Biochemist: An asparagine on one of the target's helices is ringed by hydrogen bonds from the antibody's heavy-chain CDR3. The target is a bacterial polymerase nucleotidyl transferase domain-containing protein, and the binder is an Fv, numbered sequentially along each chain.

Target: MKTSIDKAREYADVLRTKLGARLMSVVLFGSQARGDAREGSDYDFLVVVDKRTQDVREAVLDAGVEMLNRYDQLFGALLYSEAEWQESRRFPIGWNIQREGIVL

Starting Fv: VH: QVQLQQPGAELVKPGASVKLSCKASGYTIDDHTMHWVKQRPGRGLEWIGRINKKVDEYAYNEKFKSKATLTVDKPSSTAYMALSSLTSADSAVYYCARRTFKLVLLLAYWGQGTTLTVSS VL: QAVVTQESALTTSPGETVTLTCRSSTGNVYFRAFPNWVQEKPDHLFTGLIGGLGLKFPGVPARFSGSLIGDKAALTITGGQTEDEAIYFCALRKHRRLVFGGGTKLTVL

A model of the two together, with the target as the first chain:
Amino acid sequence: MKTSIDKAREYADVLRTKLGARLMSVVLFGSQARGDAREGSDYDFLVVVDKRTQDVREAVLDAGVEMLNRYDQLFGALLYSEAEWQESRRFPIGWNIQREGIVL
Amino acid sequence: QVQLQQPGAELVKPGASVKLSCKASGYTIDDHTMHWVKQRPGRGLEWIGRINKKVDEYAYNEKFKSKATLTVDKPSSTAYMALSSLTSADSAVYYCARRTFKLVLLLAYWGQGTTLTVSS
Amino acid sequence: QAVVTQESALTTSPGETVTLTCRSSTGNVYFRAFPNWVQEKPDHLFTGLIGGLGLKFPGVPARFSGSLIGDKAALTITGGQTEDEAIYFCALRKHRRLVFGGGTKLTVL
């Protein structure tokens, strides 16, 4: 049986395959990162890319769909450019990710 | 061409077990999750469970957890569903079905179904 | 366990638009249920039509579309044809499981 971290790393690997050098960072956060997720809980990720272009958005959607079809669990992505992520660090979502996030 | 081949019929006695087969062609069987579905007249479709041996993923409808066991044999490219302690309520048509890679949760490809008759 | 409810039967005519619905006993059908639709034609011939988010299986005619309408999922056939006569099942995601509706028999006269 795969752990929460094993599935999270699997998602990050799918993202790397689809995005290559466009992908700057993948961070697991939320209940799966804290270790208090219930069985079957969805996943929350910060996905940082160089630029939020249409083809990047489509690749991230496709990665989520692959994982959903494997596990019937949502692998939700908060998709930011590097600049957007630096700005978001001033707000509560950014604080929570920085505190509890697991870099993949 | 993705194809899922099932025997047309199985006749078994109450209390026995049966192992229903689903032979996959046109793809590598463990690249996609295999699903199993029960159809009885007037009762629609019931999802039984899913298996993907490659990623060690399986799940069962709670109703079927003690009834059905799903396996895959990669060398023969065949998925199996074993049904135990058969009763007349298990008489139904059973399908194997497979999702596509890119569509959201759609069971796109189906076998023709095996009609299981549990009879004295 | 959740019950997924569909119209048991609908009748339409060639060229008319018909909408089949799919409702959950546990509340509104949200996009995260990812409603999907399969077609059964005679002799147990099942094929997938539309996945979640309205995404069509390749080869499905343009007249088929999936959507959310109010608190239900919907399959709309715009300009139905005689070959569309079939049983249509919806399926909804719930807690990593799949729940089918009872199916709608569509008759095209």
């Amino acid at each position: 049986m795969k752990t929460s971290i094993d599935k999270a790393r699997e998602y990050a690997d799918v993202l790397r395959t689809k995005l290559g050098a466009r992908l700057m960072s993948v961070v697991l956060f939320g209940s799966q990162a804290r270790g208090d997720a219930r069985e079957g809980s969805d996943y929350d990720f910060l996905v940082v890319v160089d630029k939020r272009t249409q083809d990047v958005r489509e690749a991230v959607l496709d990665a989520g769909v692959e994982m959903l079809n494997r596990y019937d669990q949502l692998f939700g992505a908060l998709l930011y450019s590097e600049a957007e992520w630096q700005e978001s660090r001033r707000f509560p979502i950014g604080w929570n990710i920085q505190r509890e996030g697991i870099v993949l | 061409q993705v194809q899922l081949q099932q025997p047309g019929a199985e006749l078994v006695k109450p209390g026995a077990s049966v192992k229903l087969s689903c032979k996959a062609s046109g793809y590598t069987i463990d690249d996609h999750t295999m699903h199993w579905v029960k159809q009885r007249p007037g009762r629609g479709l019931e999802w039984i469970g899913r298996i993907n041996k490659k990623v060690d993923e399986y799940a069962y409808n709670e109703k079927f957890k003690s009834k059905a066991t799903l396996t895959v044999d990669k060398p023969s490219s065949t998925a199996y569903m074993a049904l135990s302690s058969l009763t007349s309520a298990d008489s139904a048509v059973y399908y194997c079905a497979r999702r596509t890679f890119k569509l959201v949760l759609l069971l796109a490809y189906w076998g023709q179904g095996t009609t299981l008759t549990v009879s004295s | 366990q959740a019950v997924v409810t569909q119209e048991s039967a609908l009748t339409t005519s060639p060229g008319e638009t018909v909408t089949l619905t799919c409702r959950s006993s546990t509340g509104n059908v949200y996009f995260r249920a990812f409603p999907n639709w399969v077609q059964e034609k005679p002799d147990h011939l099942f094929t997938g039509l539309i996945g979640g988010l309205g995404l069509k299986f390749p080869g499905v005619p343009a007249r088929f579309s999936g959507s959310l309408i109010g608190d239900k999922a919907a399959l709309t056939i715009t300009g139905g044809q005689t070959e569309d006569e079939a049983i249509y099942f919806c399926a909804l995601r719930k807690h990593r499981r799949l729940v089918f509706g009872g199916g709608t028999k569509l008759t095209v006269l």

Structural biologist: That asparagine is target N69, with L68 and D72 close by. Every structure and verdict here comes from computation, with no affinity measured.

Biochemist: What is the expected outcome of light-chain R93Y?

Structural biologist: Likely comparable to the starting design, which remains the incumbent. This CDR3 arginine forms a salt bridge with target D42 and a hydrogen bond to the backbone of target D72. Tyrosine only grazes D72, so those bonds appear dispensable.

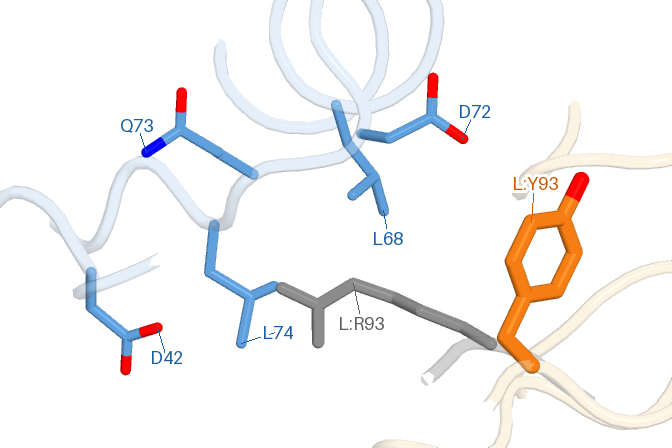
Light-chain R93Y near target D42, L68 and D72, with the old side chain gray, the new one orange and target residues blue. Here and below, any dashes link polar atoms that lie close in one sampled model; the text follows the consensus of the predictions, so the two can differ.

Biochemist: Would light-chain L55K be expected to raise or lower binding?

Structural biologist: Raise it, most likely, and this mutant becomes the incumbent. The CDR2 leucine has no steady target contact. Lysine just brushes target D62, while heavy-chain K102 gains a salt bridge to that aspartate. Positive charge may suit this acidic spot, though the benefit could be indirect.

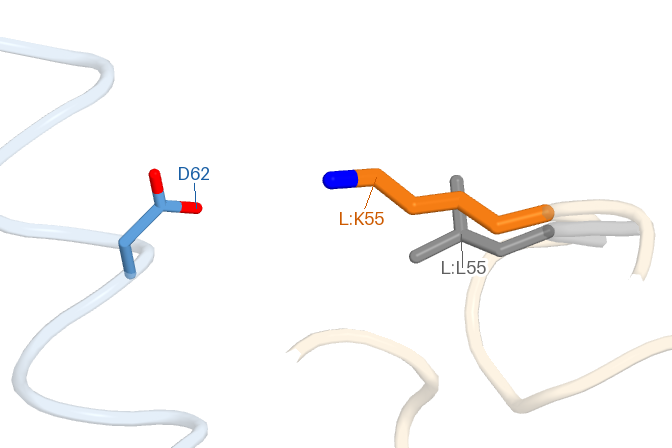
Light-chain L55K beside target D62.

Biochemist: Which way does predicted binding move with light-chain R93P?

Structural biologist: Sharply downward. Arginine touches target D42, L68 and D72, whereas proline yields no reliable complex. Since tyrosine is tolerated, lost charge is an unlikely explanation. Proline may distort the loop or leave too little side chain against the target.

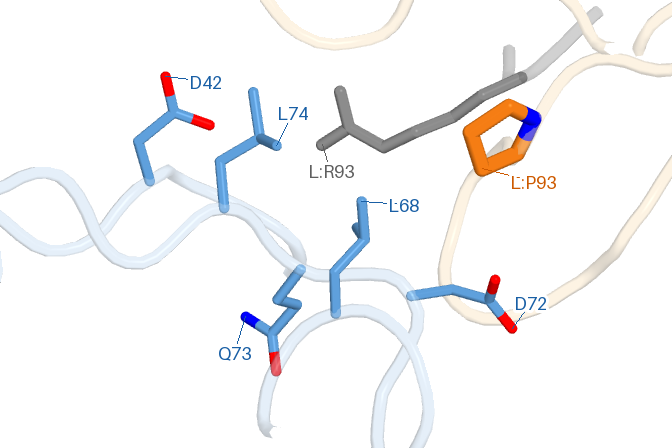
Light-chain R93P near target D42, L68 and D72.

Biochemist: Is light-chain R96F predicted to strengthen or weaken binding?

Structural biologist: To weaken it. This CDR3 arginine lies against target G40, D72 and Q73 and hydrogen-bonds to the backbone of target Y71. Phenylalanine rests on target E39, G40 and Q73 but cannot donate that bond. The polar contact seems worth having, even with arginine near the positive charge of target K7.

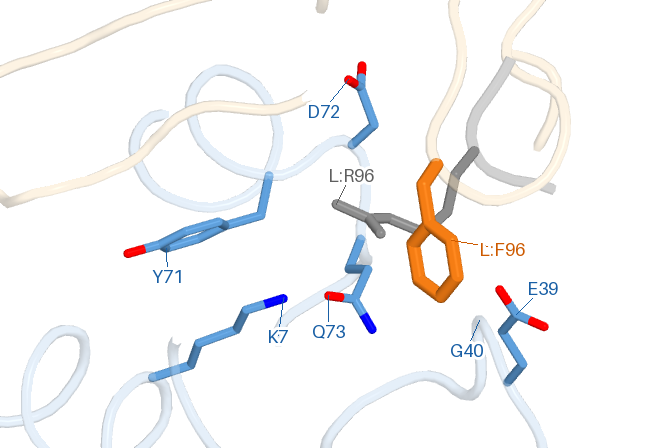
Light-chain R96F among target K7, E39, G40, Y71, D72 and Q73.

Biochemist: True or false: heavy-chain R99T would impair recognition.

Structural biologist: True, and severely, in the prediction. This CDR3 arginine lies along target N69, hydrogen-bonds to its backbone and forms a salt bridge with target D72. With threonine, no trustworthy pose emerges, presumably because a short, neutral side chain cannot link those residues.

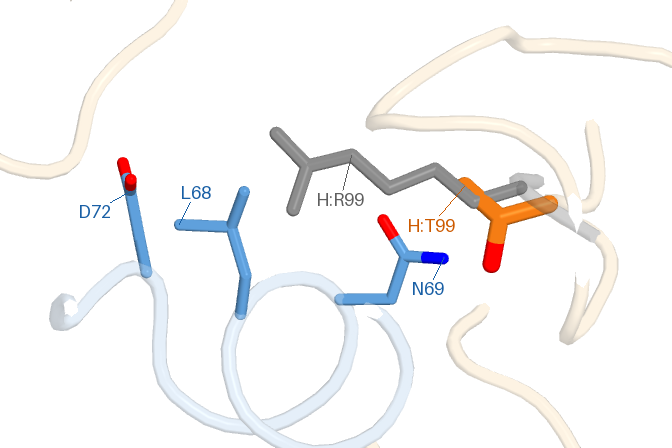
Heavy-chain R99T near target L68, N69 and D72.

Biochemist: What should we expect of light-chain R93W?

Structural biologist: Likely an improvement, making it the new incumbent. Tryptophan gives up the salt bridge to target D42, but settles against target L68 and D72 and hydrogen-bonds to D72. Light-chain R96 also gains a bond to that aspartate's backbone. The indole's broad face and NH donor may provide a fit that tyrosine's ring does not.

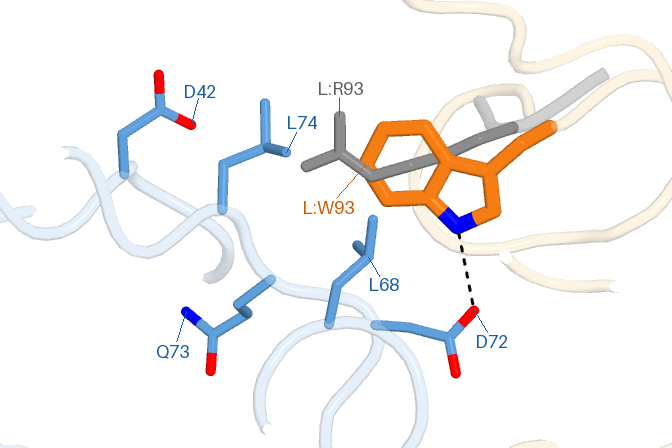
Light-chain R93W near target D42, L68 and D72.

Biochemist: Would heavy-chain F101S/K102P, together with light-chain R32K, be predicted to raise or lower binding?

Structural biologist: Raise it, most likely, and all three carry forward. In heavy-chain CDR3, F101 leans on target E66 and bonds to target N69 through its backbone; serine keeps only a hydrogen bond to N69. Proline at 102 skims target D62 and V65, dropping both the lysine's salt bridge to D62 and its proximity to positively charged target K18. Heavy-chain T100 loses its backbone bond to N69.

In light-chain CDR1, K32 still rests on target L74 but lacks the arginine's salt bridge to target D42. Less repulsion or a stiffer loop might outweigh these losses, but no single substitution can take the credit.

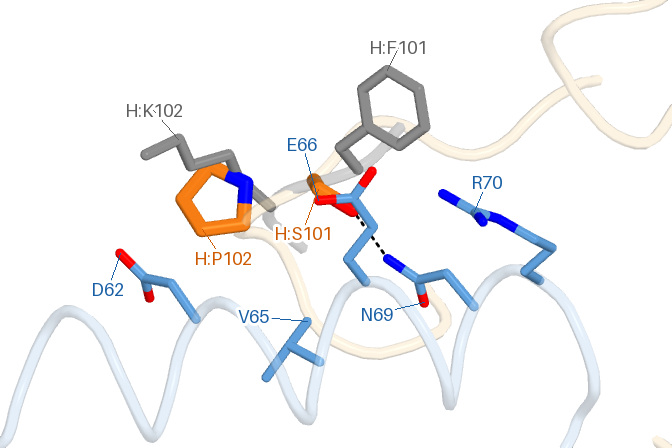
Heavy-chain F101S/K102P near target D62, V65, E66 and N69.

Biochemist: In which direction does heavy-chain V55Y take modelled binding?

Structural biologist: Downward. The CDR2 valine nestles against target K2, R70 and Y71. Tyrosine retains R70 and Y71 and adds a hydrogen bond to R70, but loses K2. Light-chain R96 also no longer sits near target K7. The compact valine may simply fit better.

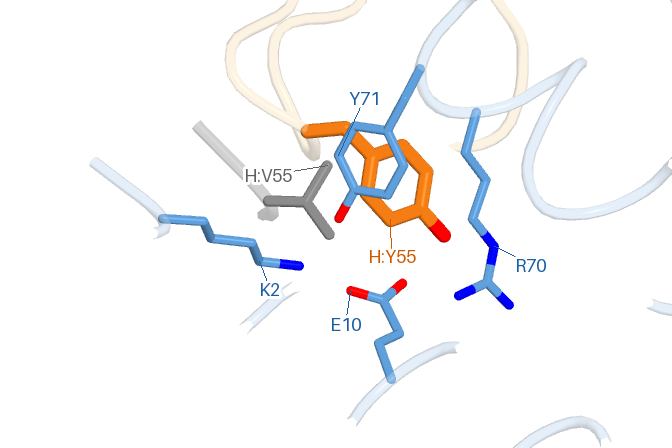
Heavy-chain V55Y among target K2, E10, R70 and Y71.

Biochemist: Does heavy-chain K53L/L105V with light-chain Y30R strengthen or weaken computed binding?

Structural biologist: It is predicted to weaken it greatly, leaving no dependable pose. Heavy-chain K53 and light-chain Y30 have no steady target contact, while heavy-chain L105 presses on target L68 and makes a backbone hydrogen bond to target N69. Shortening that leucine is a plausible cause, but it is not isolated.

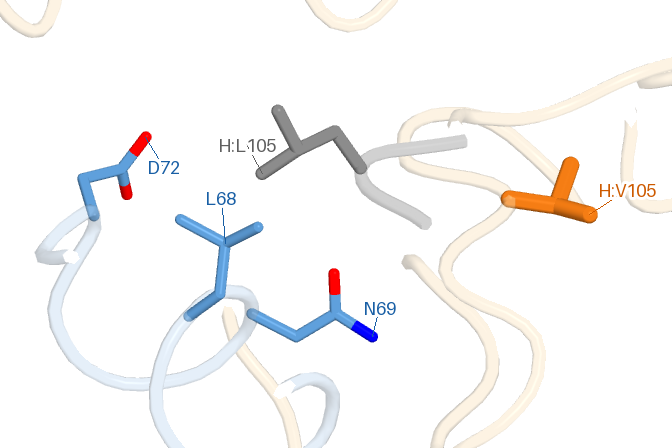
Heavy-chain L105V, overlaid on the incumbent's pose, near target L68, N69 and D72.

Biochemist: True or false: heavy-chain V104N would impair recognition.

Structural biologist: True; predicted recognition falls steeply. This CDR3 valine meets target V65, and with asparagine the complex cannot be placed confidently. A polar amide probably makes a poor partner for that hydrophobic surface.

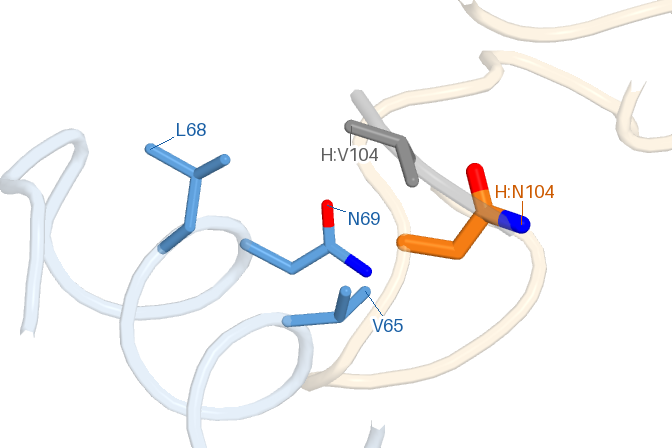
Heavy-chain V104N, overlaid on the incumbent's pose, near target V65, L68 and N69.

Biochemist: What is the forecast for heavy-chain R99H?

Structural biologist: Likely far worse than the incumbent, with no convincing pose. Histidine can form hydrogen bonds, but it is shorter than arginine and mostly uncharged. Like threonine, it probably cannot reach the backbone of target N69 while pairing with target D72.

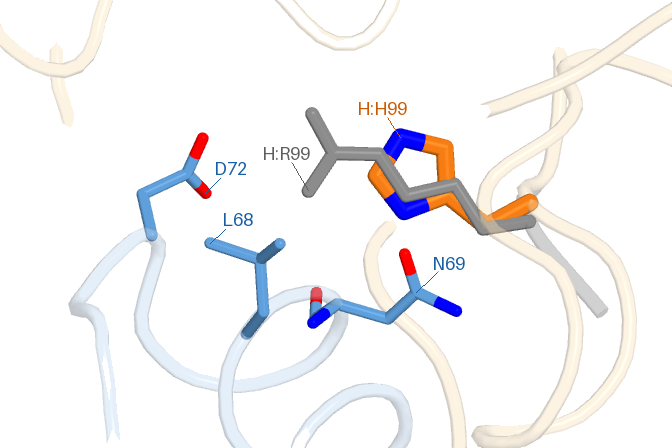
Heavy-chain R99H, overlaid on the incumbent's pose, near target L68, N69 and D72.

Biochemist: Is light-chain F34Y expected to raise or lower binding?

Structural biologist: Most likely lower it, by a wide margin. The CDR1 phenylalanine sits against target L68 and L74, and tyrosine gives no settled complex. The only addition is a hydroxyl, which may crowd those leucines or be buried without a partner.

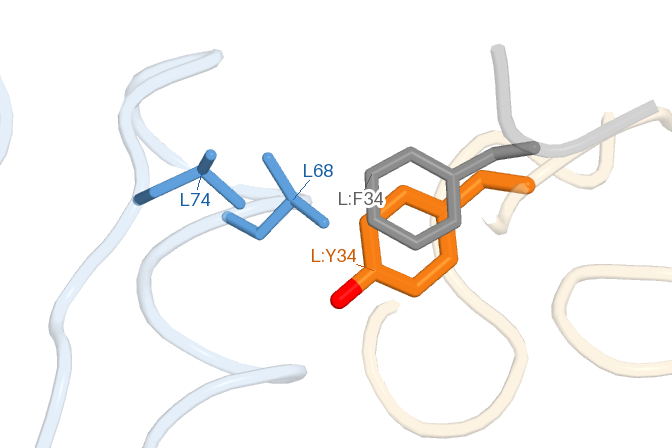
Light-chain F34Y, overlaid on the incumbent's pose, beside target L68 and L74.

Biochemist: Where does predicted binding go with heavy-chain L103Y plus light-chain Y30R/F34Y?

Structural biologist: Far downward, and the pose is unresolved. In the incumbent, heavy-chain L103 bonds to target N69 through its backbone, light-chain Y30 has no lasting contact, and light-chain F34 covers target L68 and L74. F34Y alone does comparable damage, so we learn little about the other two.

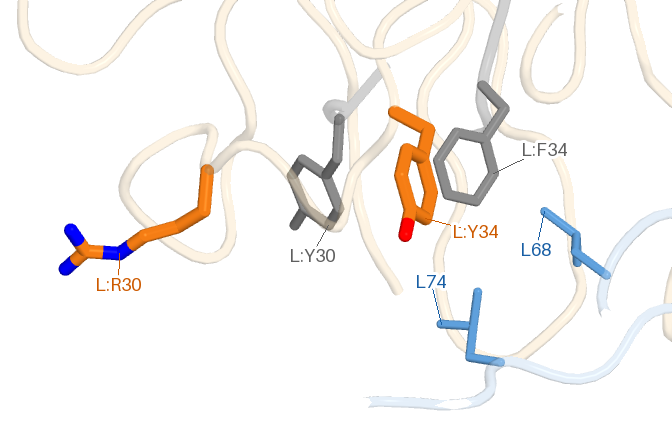
Light-chain Y30R/F34Y with target L68 and L74.

Biochemist: Is heavy-chain D56Y expected to strengthen or weaken binding?

Structural biologist: To weaken it drastically, with no credible pose remaining. This CDR2 aspartate hardly touches target M1 in the incumbent, so the contacts do not explain the result.

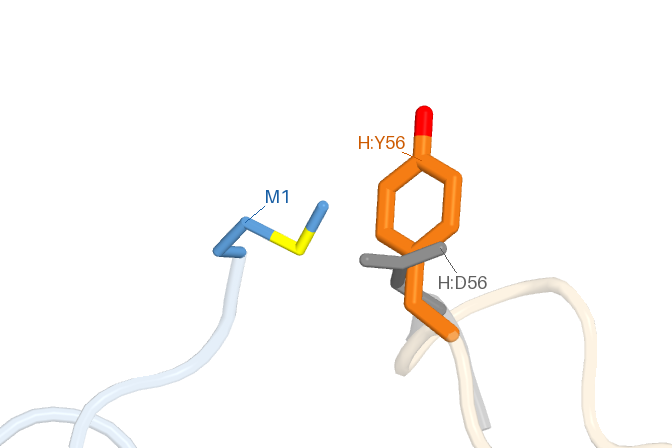
Heavy-chain D56Y, overlaid on the incumbent's pose, beside target M1.

Biochemist: True or false: heavy-chain R99Y/L105V with light-chain Y30R would impair recognition.

Structural biologist: True; the predicted loss is large and the pose uncertain. The mutant replaces both the arginine linking target N69 and D72 and the leucine against target L68, while light-chain Y30 has no stable contact to lose. The other substitutions at heavy-chain 99 make R99Y a suspect, though the effects cannot be separated.

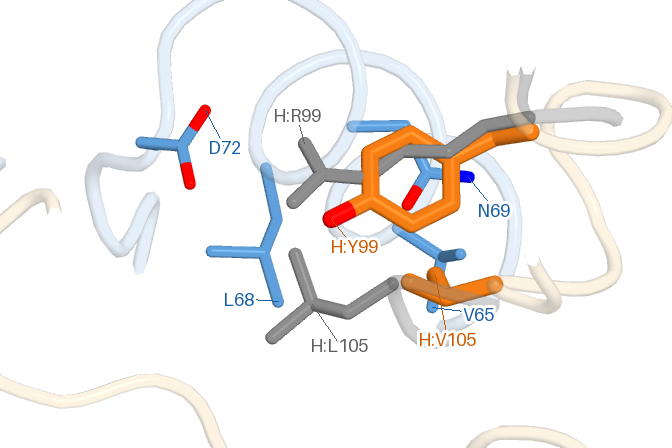
Heavy-chain R99Y/L105V, overlaid on the incumbent's pose, near target V65, L68, N69 and D72.

Biochemist: Which design comes out best overall?

Structural biologist: The one with heavy-chain F101S/K102P and light-chain R32K/L55K/R93W. It is predicted to bind far better than the start, with a confidently modelled interface in which light-chain K55 now forms a salt bridge with target D62.

Final Fv: VH: QVQLQQPGAELVKPGASVKLSCKASGYTIDDHTMHWVKQRPGRGLEWIGRINKKVDEYAYNEKFKSKATLTVDKPSSTAYMALSSLTSADSAVYYCARRTSPLVLLLAYWGQGTTLTVSS VL: QAVVTQESALTTSPGETVTLTCRSSTGNVYFKAFPNWVQEKPDHLFTGLIGGLGKKFPGVPARFSGSLIGDKAALTITGGQTEDEAIYFCALWKHRRLVFGGGTKLTVL

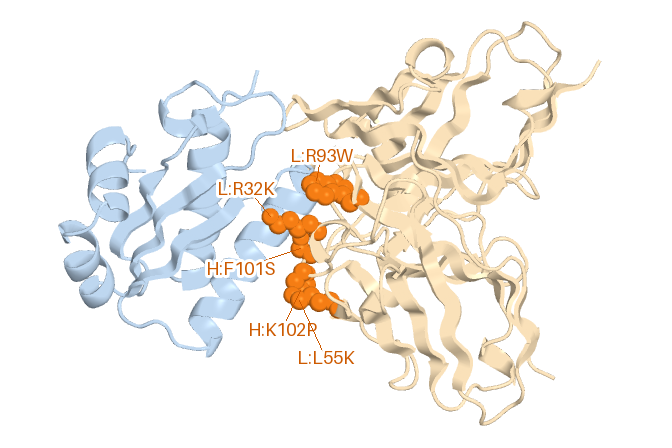
The final complex, with the target pale blue, the binder pale orange and side chains that differ from the start as orange spheres.

Biochemist: So what does this target want from a binder?

Structural biologist: The predictions favor polar partners around target N69 and D72. Heavy-chain R99 links the two, heavy-chain S101 and the backbones of L103 and L105 bond to N69, and heavy-chain R50 and light-chain W93 and R96 engage D72. Alongside these, they favor close hydrophobic packing: heavy-chain V104 on target V65, heavy-chain L105 on target L68, and light-chain F34 and W93 on target L68 and L74. Lysine suits light-chain 55, near target D62, while salt bridges to target D42 appear optional.

They argue against replacing heavy-chain R99 or light-chain R96, adding polar groups at heavy-chain 104 or light-chain 34, putting proline at light-chain 93, and placing tyrosine at heavy-chain 55 or 56.